The target is a bacterial anti-sigma factor antagonist, possibly a single domain of the full protein. The site is made of helical surfaces, together with a short stretch of strand and the neighbouring loops, and the binder is a nanobody.

Target sequence: MQIETTIRDGVSVTAISGRMDATTVSQFSEECQKLLESGAGRFIIDLGGLEYISSAGLRGILTMGKACRAKGAALAFCSMQSMVADMFKLSGFTSILNVFPTLEDALAGLR

Starting nanobody: QVQLVESGGGLVQPGGSLRLSCAASGFTFSSEEMNWVRQPPGKGLEWVSDIDPSGEDITYADSVEGRFTIIRDNDKKMVYLQMTSLKTEDTAVYYCARGPILKPPGSGNGNINYEGQGTQVTVSS

Modelled complex:
Amino acid sequence: MQIETTIRDGVSVTAISGRMDATTVSQFSEECQKLLESGAGRFIIDLGGLEYISSAGLRGILTMGKACRAKGAALAFCSMQSMVADMFKLSGFTSILNVFPTLEDALAGLR
Amino acid sequence: QVQLVESGGGLVQPGGSLRLSCAASGFTFSSEEMNWVRQPPGKGLEWVSDIDPSGEDITYADSVEGRFTIIRDNDKKMVYLQMTSLKTEDTAVYYCARGPILKPPGSGNGNINYEGQGTQVTVSS
Repeated sequence: MQIETTIRDGVSVTAISGRMDATTVSQFSEECQKLLESGAGRFIIDLGGLEYISSAGLRGILTMGKACRAKGAALAFCSMQSMVADMFKLSGFTSILNVFPTLEDALAGLR
Repeated sequence: QVQLVESGGGLVQPGGSLRLSCAASGFTFSSEEMNWVRQPPGKGLEWVSDIDPSGEDITYADSVEGRFTIIRDNDKKMVYLQMTSLKTEDTAVYYCARGPILKPPGSGNGNINYEGQGTQVTVSS
């Protein structure tokens, strides 16, 4: 799993590629924790390169959501491929998380 | 019809205590995650705490951790918020809300519908 964070308009944009499962989810969790500890207050997770997410990956997403909520930080997800979007929907995540079709939509939504 | 009725607010000095109550009806209370949220004067909604259906998974906002306690009574369909060591920054209208809340409160089009009128807490010397 590849993970890269950039800053756009004061927003932390973390792009994820490959697979998020029990063997890779810790890379995501560690990056998110580092950014939260650095004082970042607005996050976008770009899932455009994510081809697969397991139940362990979904729990990692929920844990990040709860960590952001505790600190009052804003969080959004964008650009999901159809299989990952289906997993979010089946898990109920699309009703409780900020999800956008594109990165530009997510940037506008967090402004 | 879903109803959430908050009560127990009032005027209190800094360092004081209050217990808020939320009476719920019109849904299967014992199956729902329950939350407290608040709206400080002139500001958006802030999430405060949640409690899962079993009462075993409880979380708090960092700003209230150690001072506030959320409690549920599934038999009476009640949620409580025990507040201690109150600060002027805790001044807000407090609402209970059902279901998971991970979106920022006050994002406009979220599913956060506080069904009740809320209860005013004012912390002032």

All structures and binding effects here are inferred by computation, not measured. Numbering runs sequentially along each chain and follows no antibody scheme.

At the start, four binder residues meet target R69: W47 packs against it, D50 forms a salt bridge, T59 a hydrogen bond and I101 a backbone hydrogen bond. Binder D62 engages target A70 and K71. In CDR3, P100 rests on target I96, L102 lies against K66, R69, I96 and L97, K103 runs along I96 to N98, and P104 touches A74. Each mutant is made from, and compared with, the incumbent, the best design so far.

## L102->E and P104->Q

With L102->E and P104->Q in CDR3, computed binding goes down. The mutant cannot be placed reliably on the target. A carboxylate is probably unwelcome where leucine covered target I96 and L97, though losing the proline against A74 may also contribute.

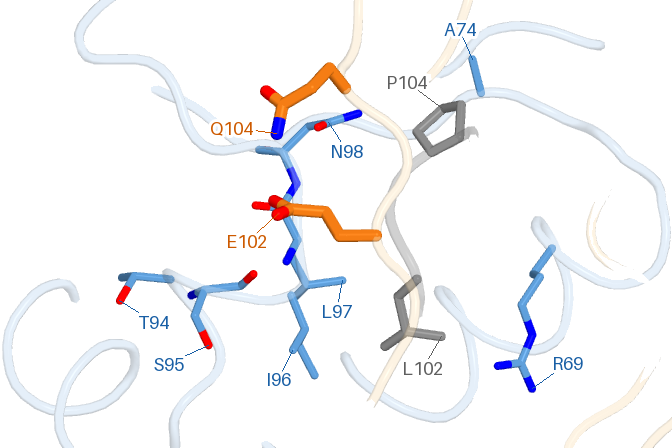
L102->E and P104->Q overlaid on the earlier pose, with old side chains gray, new ones orange and target residues, including R69, A74, I96 and L97, blue. These views use one predicted model apiece and draw its polar contacts as dashes; the text follows the consensus of the predictions, so the two can differ.

## P100->L

P100->L, early in CDR3, outperforms the incumbent in silico and is carried forward. Both proline and leucine pack against target I96. The longer, more flexible leucine may fit that hydrophobic side chain better, or removing proline may let the backbone settle.

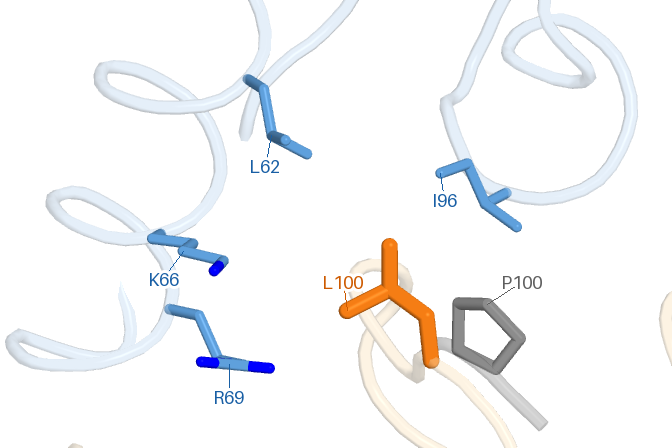
P100->L with target L62, K66, R69 and I96.

## P104->L and N113->S

The CDR3 pair P104->L and N113->S is superior by the score, and both mutations stay. In the incumbent, P104 no longer has a stable contact, whereas leucine reaches target R69, presumably along its aliphatic stem. Neither residue at 113 engages the target consistently. Leucine is thus the likelier contributor, but the two are not tested apart.

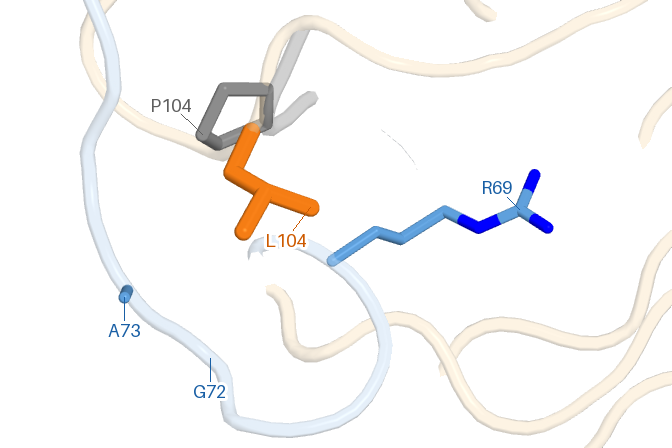
P104->L with target R69, G72 and A73.

## T59->V and L104->N

Computed binding goes down sharply with T59->V, at the edge of CDR2, and L104->N. Both original residues contact target R69, and the mutant has no dependable pose. Valine lacks threonine's hydrogen-bonding hydroxyl, and asparagine offers less nonpolar surface than leucine, so either could be responsible.

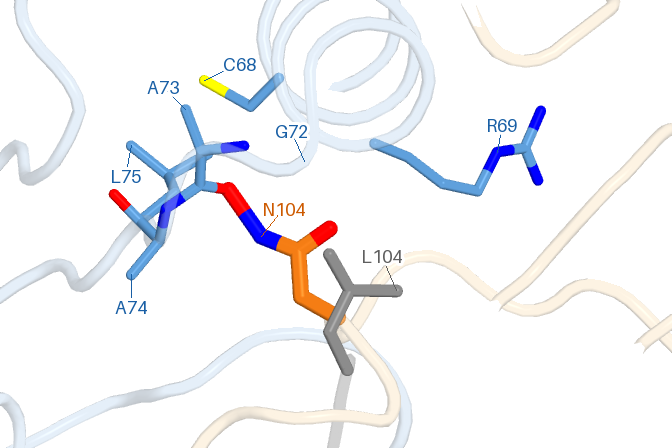
L104->N with target C68, R69 and G72 to L75.

## D50->R

D50->R, at the base of CDR2, underperforms badly in silico. Aspartate's salt bridge with target R69 is no longer possible, and no convincing complex emerges. The natural inference is that this position needs to complement the target's positive charge, which a second arginine would repel.

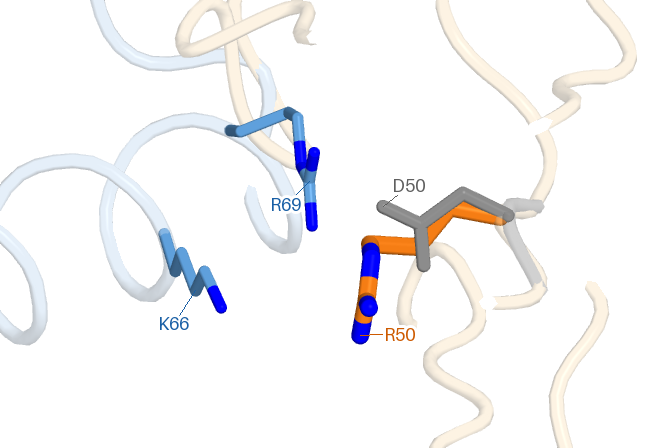
D50->R overlaid on the earlier pose, with target K66 and R69.

## N111->T

N111->T, late in CDR3, leaves computed binding essentially unchanged, so the incumbent stands. Asparagine only grazes target S95 and I96, and threonine makes no lasting contact. That glancing touch seems to be worth little.

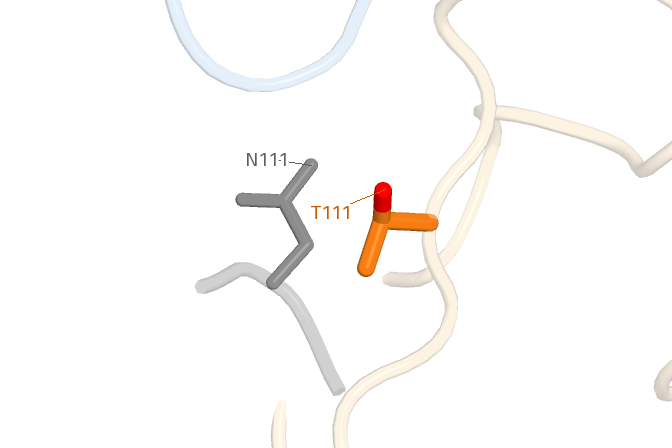
N111->T with the old binder overlaid on the new pose and no target residue near enough to draw.

## D57->E

Computed binding goes up with D57->E in CDR2, and this mutant becomes the incumbent. Aspartate brushes target K66, so one might expect the longer glutamate to form a salt bridge. It shows no stable contact, however, and the gain is unexplained.

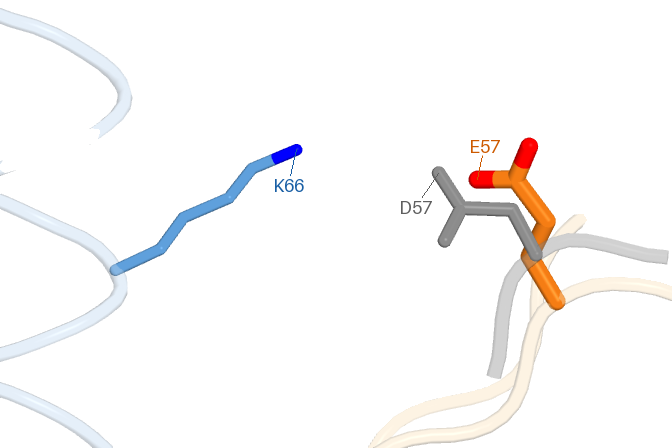
D57->E with target K66.

## L100->T

L100->T is inferior by the score. Leucine packs against target I96, while threonine hardly reaches it. Together with the earlier gain over proline, this suggests that the position rewards a nonpolar side chain with some length.

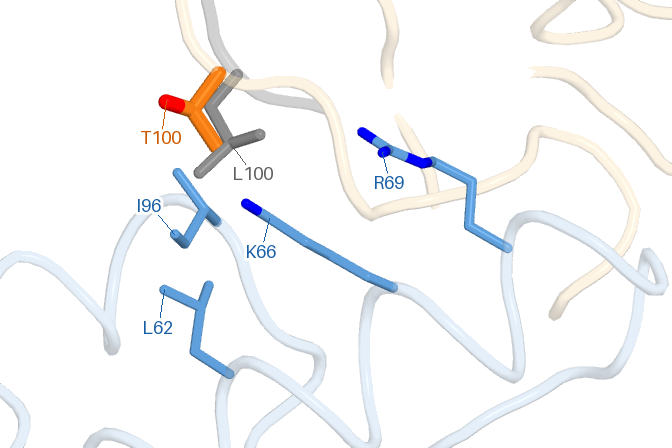
L100->T with target L62, K66, R69 and I96.

## T59->V and P105->A

The mutant carrying T59->V and P105->A underperforms in silico by a wide margin. The hydrogen bond from 59 to target R69 gives way to a faint touch. In CDR3, proline's packing on target G72 and A73 is replaced by marginal contact with A74. Both mutants containing V59 fare very poorly, which casts suspicion on the missing hydroxyl without isolating it.

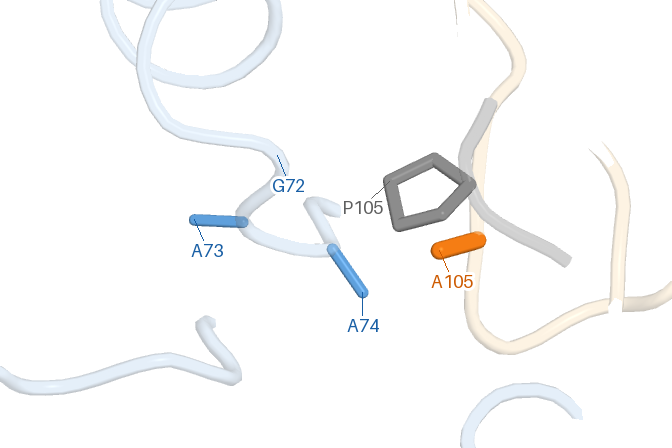
P105->A with target G72, A73 and A74.

## L102->V

L102->V brings computed binding down. Valine keeps target I96 and L97 and picks up G65, but loses K66 and R69. It appears too short to span the hydrophobic pair and the stems of the two basic residues, as leucine does.

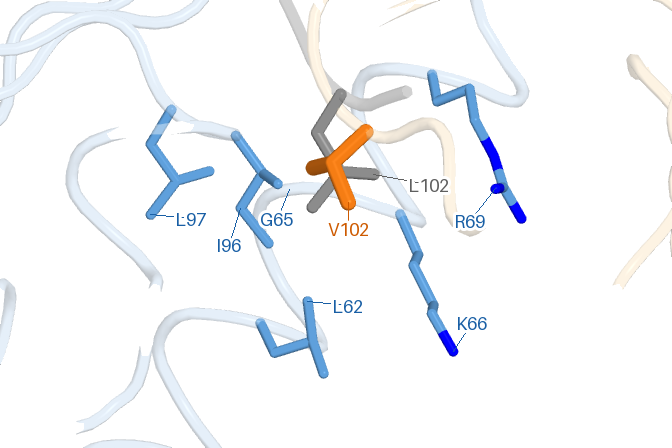
L102->V with target G65, K66, R69, I96 and L97.

## K103->M

By the score, K103->M in CDR3 is inferior to the incumbent. Lysine packs along target I96, L97 and N98, with a backbone hydrogen bond to N98, and methionine holds none of these contacts. The loop seems to shift, since binder L100 gains contact with target L62, and binder L104 with C68 and R69. That new packing apparently does not make up for the loss.

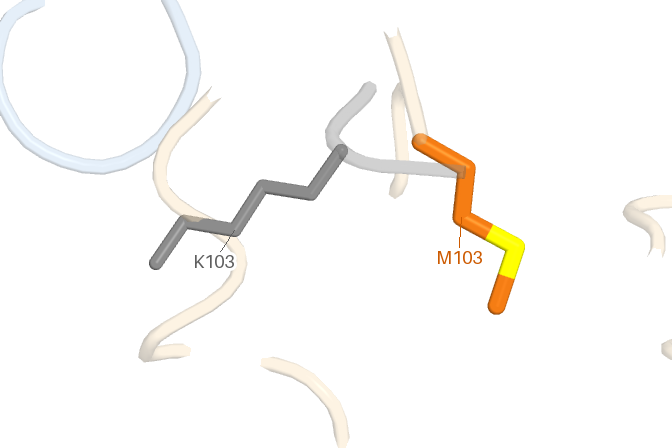
K103->M with the old binder overlaid on the new pose and no target residue close enough to show.

## I101->Y and L102->W

Combining I101->Y and L102->W in CDR3 sends computed binding far down. The incumbent has a backbone hydrogen bond from 101 to target R69 and broad packing at 102, while the mutant has no trustworthy placement. Tryptophan may be too bulky, or tyrosine may disturb the loop.

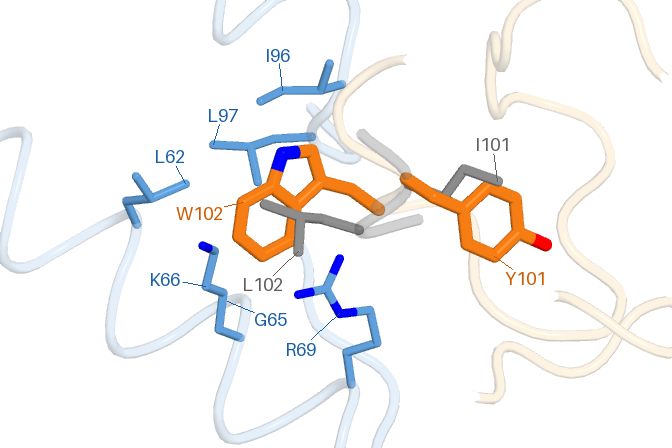
I101->Y and L102->W with target L62, K66, R69, I96 and L97.

## K103->S

K103->S underperforms in silico. Serine makes a main-chain hydrogen bond with target I96, but gives up lysine's packing along I96 to N98 and the bond to N98. A backbone link with so little side chain behind it seems insufficient.

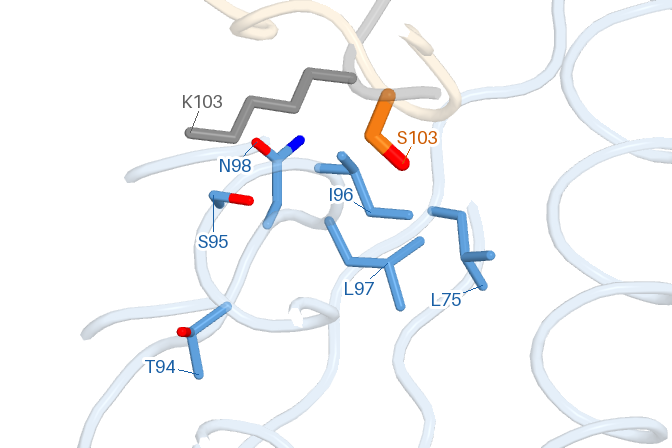
K103->S with target L75 and T94 to N98.

## D50->S and L102->D

D50->S with L102->D is far inferior by the score, and its pose is uncertain. One mutation removes the charge paired with target R69, and the other puts a charge where leucine met target I96 and L97. Each is a plausible cause.

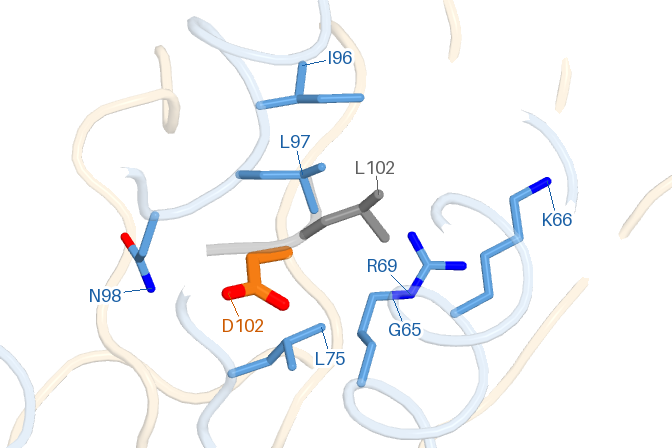
L102->D overlaid on the earlier pose, with target K66, R69, I96 and L97.

## L102->Q

With L102->Q alone, computed binding goes down steeply. Leucine's packing across target K66, R69, I96 and L97 gives way to a complex that cannot be modelled with confidence. Glutamine is neutral and roughly leucine's size, so its polarity is the likely problem.

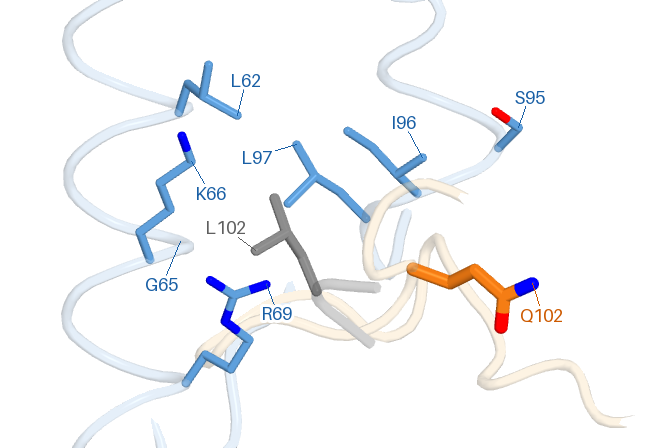
L102->Q overlaid on the earlier pose, with target K66, R69, I96 and L97.

## P105->W

The P105->W mutant underperforms the incumbent in silico. Tryptophan trades proline's contacts with target G72 and A73 for packing on A74, N98 and L110 and a hydrogen bond to the G109 backbone. Meanwhile, binder D62 loses its packing on target A70. The large ring may win its new contacts at the expense of the fit around A70 to A73.

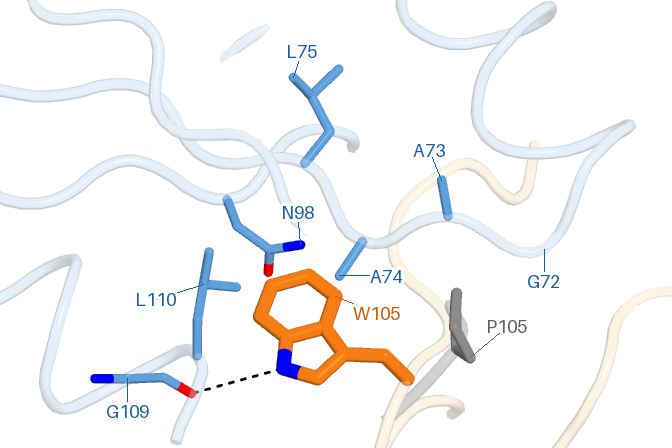
P105->W with target G72 to L75, N98, G109 and L110.

## I101->E and K103->R

I101->E together with K103->R is greatly inferior by the score. The original residues make backbone hydrogen bonds to target R69 and N98, respectively, and lysine also packs along I96 to N98. The mutant yields no reliable pose, so contacts cannot tell us whether the new acid or the bulkier base is at fault.

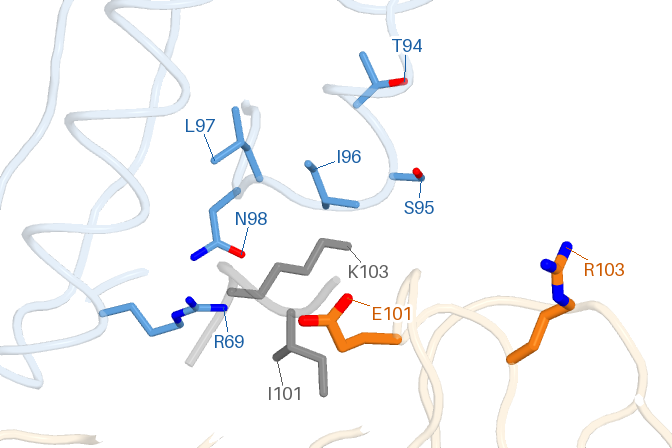
I101->E and K103->R overlaid on the earlier pose, with target R69 and T94 to N98.

## L102->F

L102->F roughly ties with the incumbent in silico, and leucine stays. Phenylalanine keeps target K66, R69, I96 and L97 and adds L62 and G65. There is evidently room for a phenyl ring, although the wider contact brings no predicted benefit.

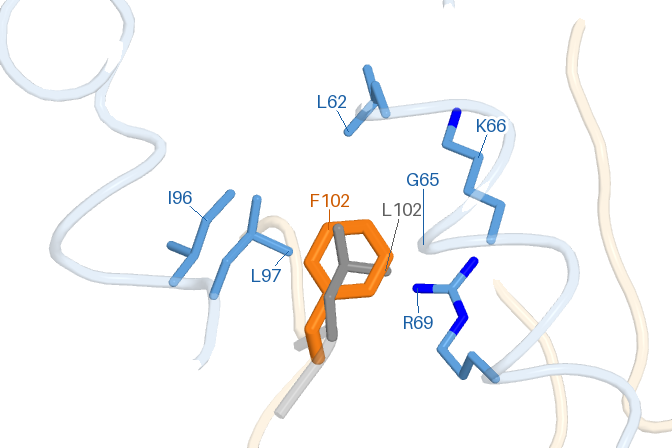
L102->F with target L62, G65, K66, R69, I96 and L97.

## E32->Y and K103->N

With E32->Y in CDR1 and K103->N, computed binding goes up, and both are kept. Asparagine gives up target N98 but retains packing on I96 and L97, which serine and methionine did not. Its backbone hydrogen bonds to that of I96, and binder L102 gains a similar bond. This closer main-chain pairing could explain the improvement. Neither residue at 32 has a stable target contact, but an indirect contribution from that mutation cannot be excluded.

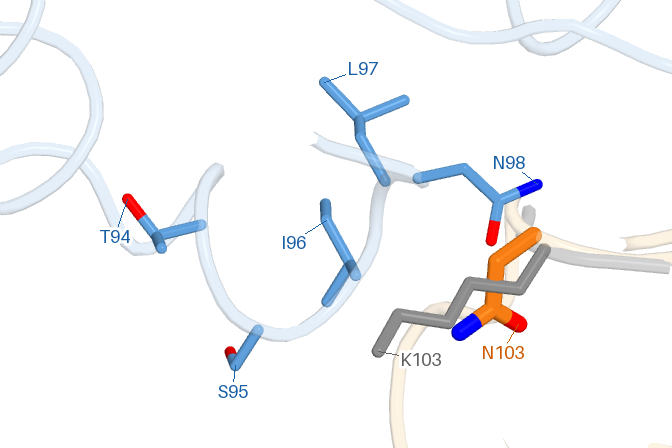
K103->N with target T94 to N98.

## The resulting design

The best design carries E32->Y, D57->E, P100->L, K103->N, P104->L and N113->S. It far outperforms the starting nanobody in silico, and its interface is predicted with moderate confidence.

Final sequence: QVQLVESGGGLVQPGGSLRLSCAASGFTFSSYEMNWVRQPPGKGLEWVSDIDPSGEEITYADSVEGRFTIIRDNDKKMVYLQMTSLKTEDTAVYYCARGLILNLPGSGNGNISYEGQGTQVTVSS

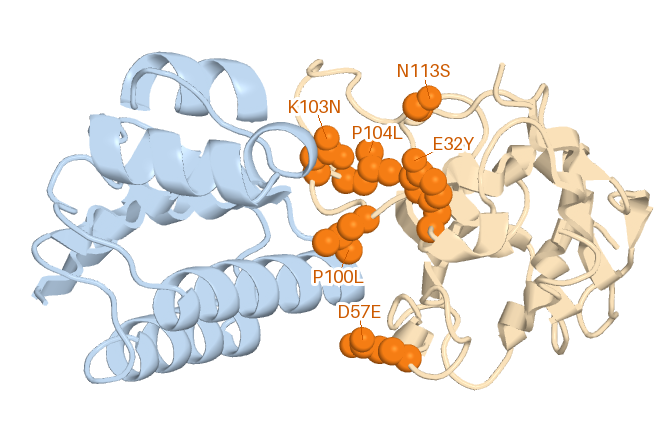
The whole final complex, with the target pale blue, the binder pale orange and the side chains that differ from the start as orange spheres.

## What the target wants

The predictions favor a binder that surrounds target R69 while covering the hydrophobic pair I96 and L97. Around R69, that means an acid at binder position 50 and probably a hydroxyl at 59, supported by W47 and the backbone bond from 101. Binder D62 holds neighbouring target A70 and K71, although neither it nor W47 is varied.

In CDR3, the predictions favor leucine at 100 and leucine or phenylalanine at 102. Position 103 does best with a residue that both packs on target I96 and L97 and makes a backbone hydrogen bond to that segment, as lysine does and as asparagine does in the presence of Y32. Proline remains the preferred residue at 105, against target G72 to A74, with binder S107 resting nearby on target G109. Binder Y32, E57, L104 and S113 have no stable contacts in the final model, so they offer weaker guidance.

The changes to avoid, on these predictions, are a positive charge at 50, a polar or shortened side chain at 102, a small polar one at 100, and substitutions that cost 103 its packing. Added bulk, as tried at 102 and 105, can touch more of the target without improving computed binding.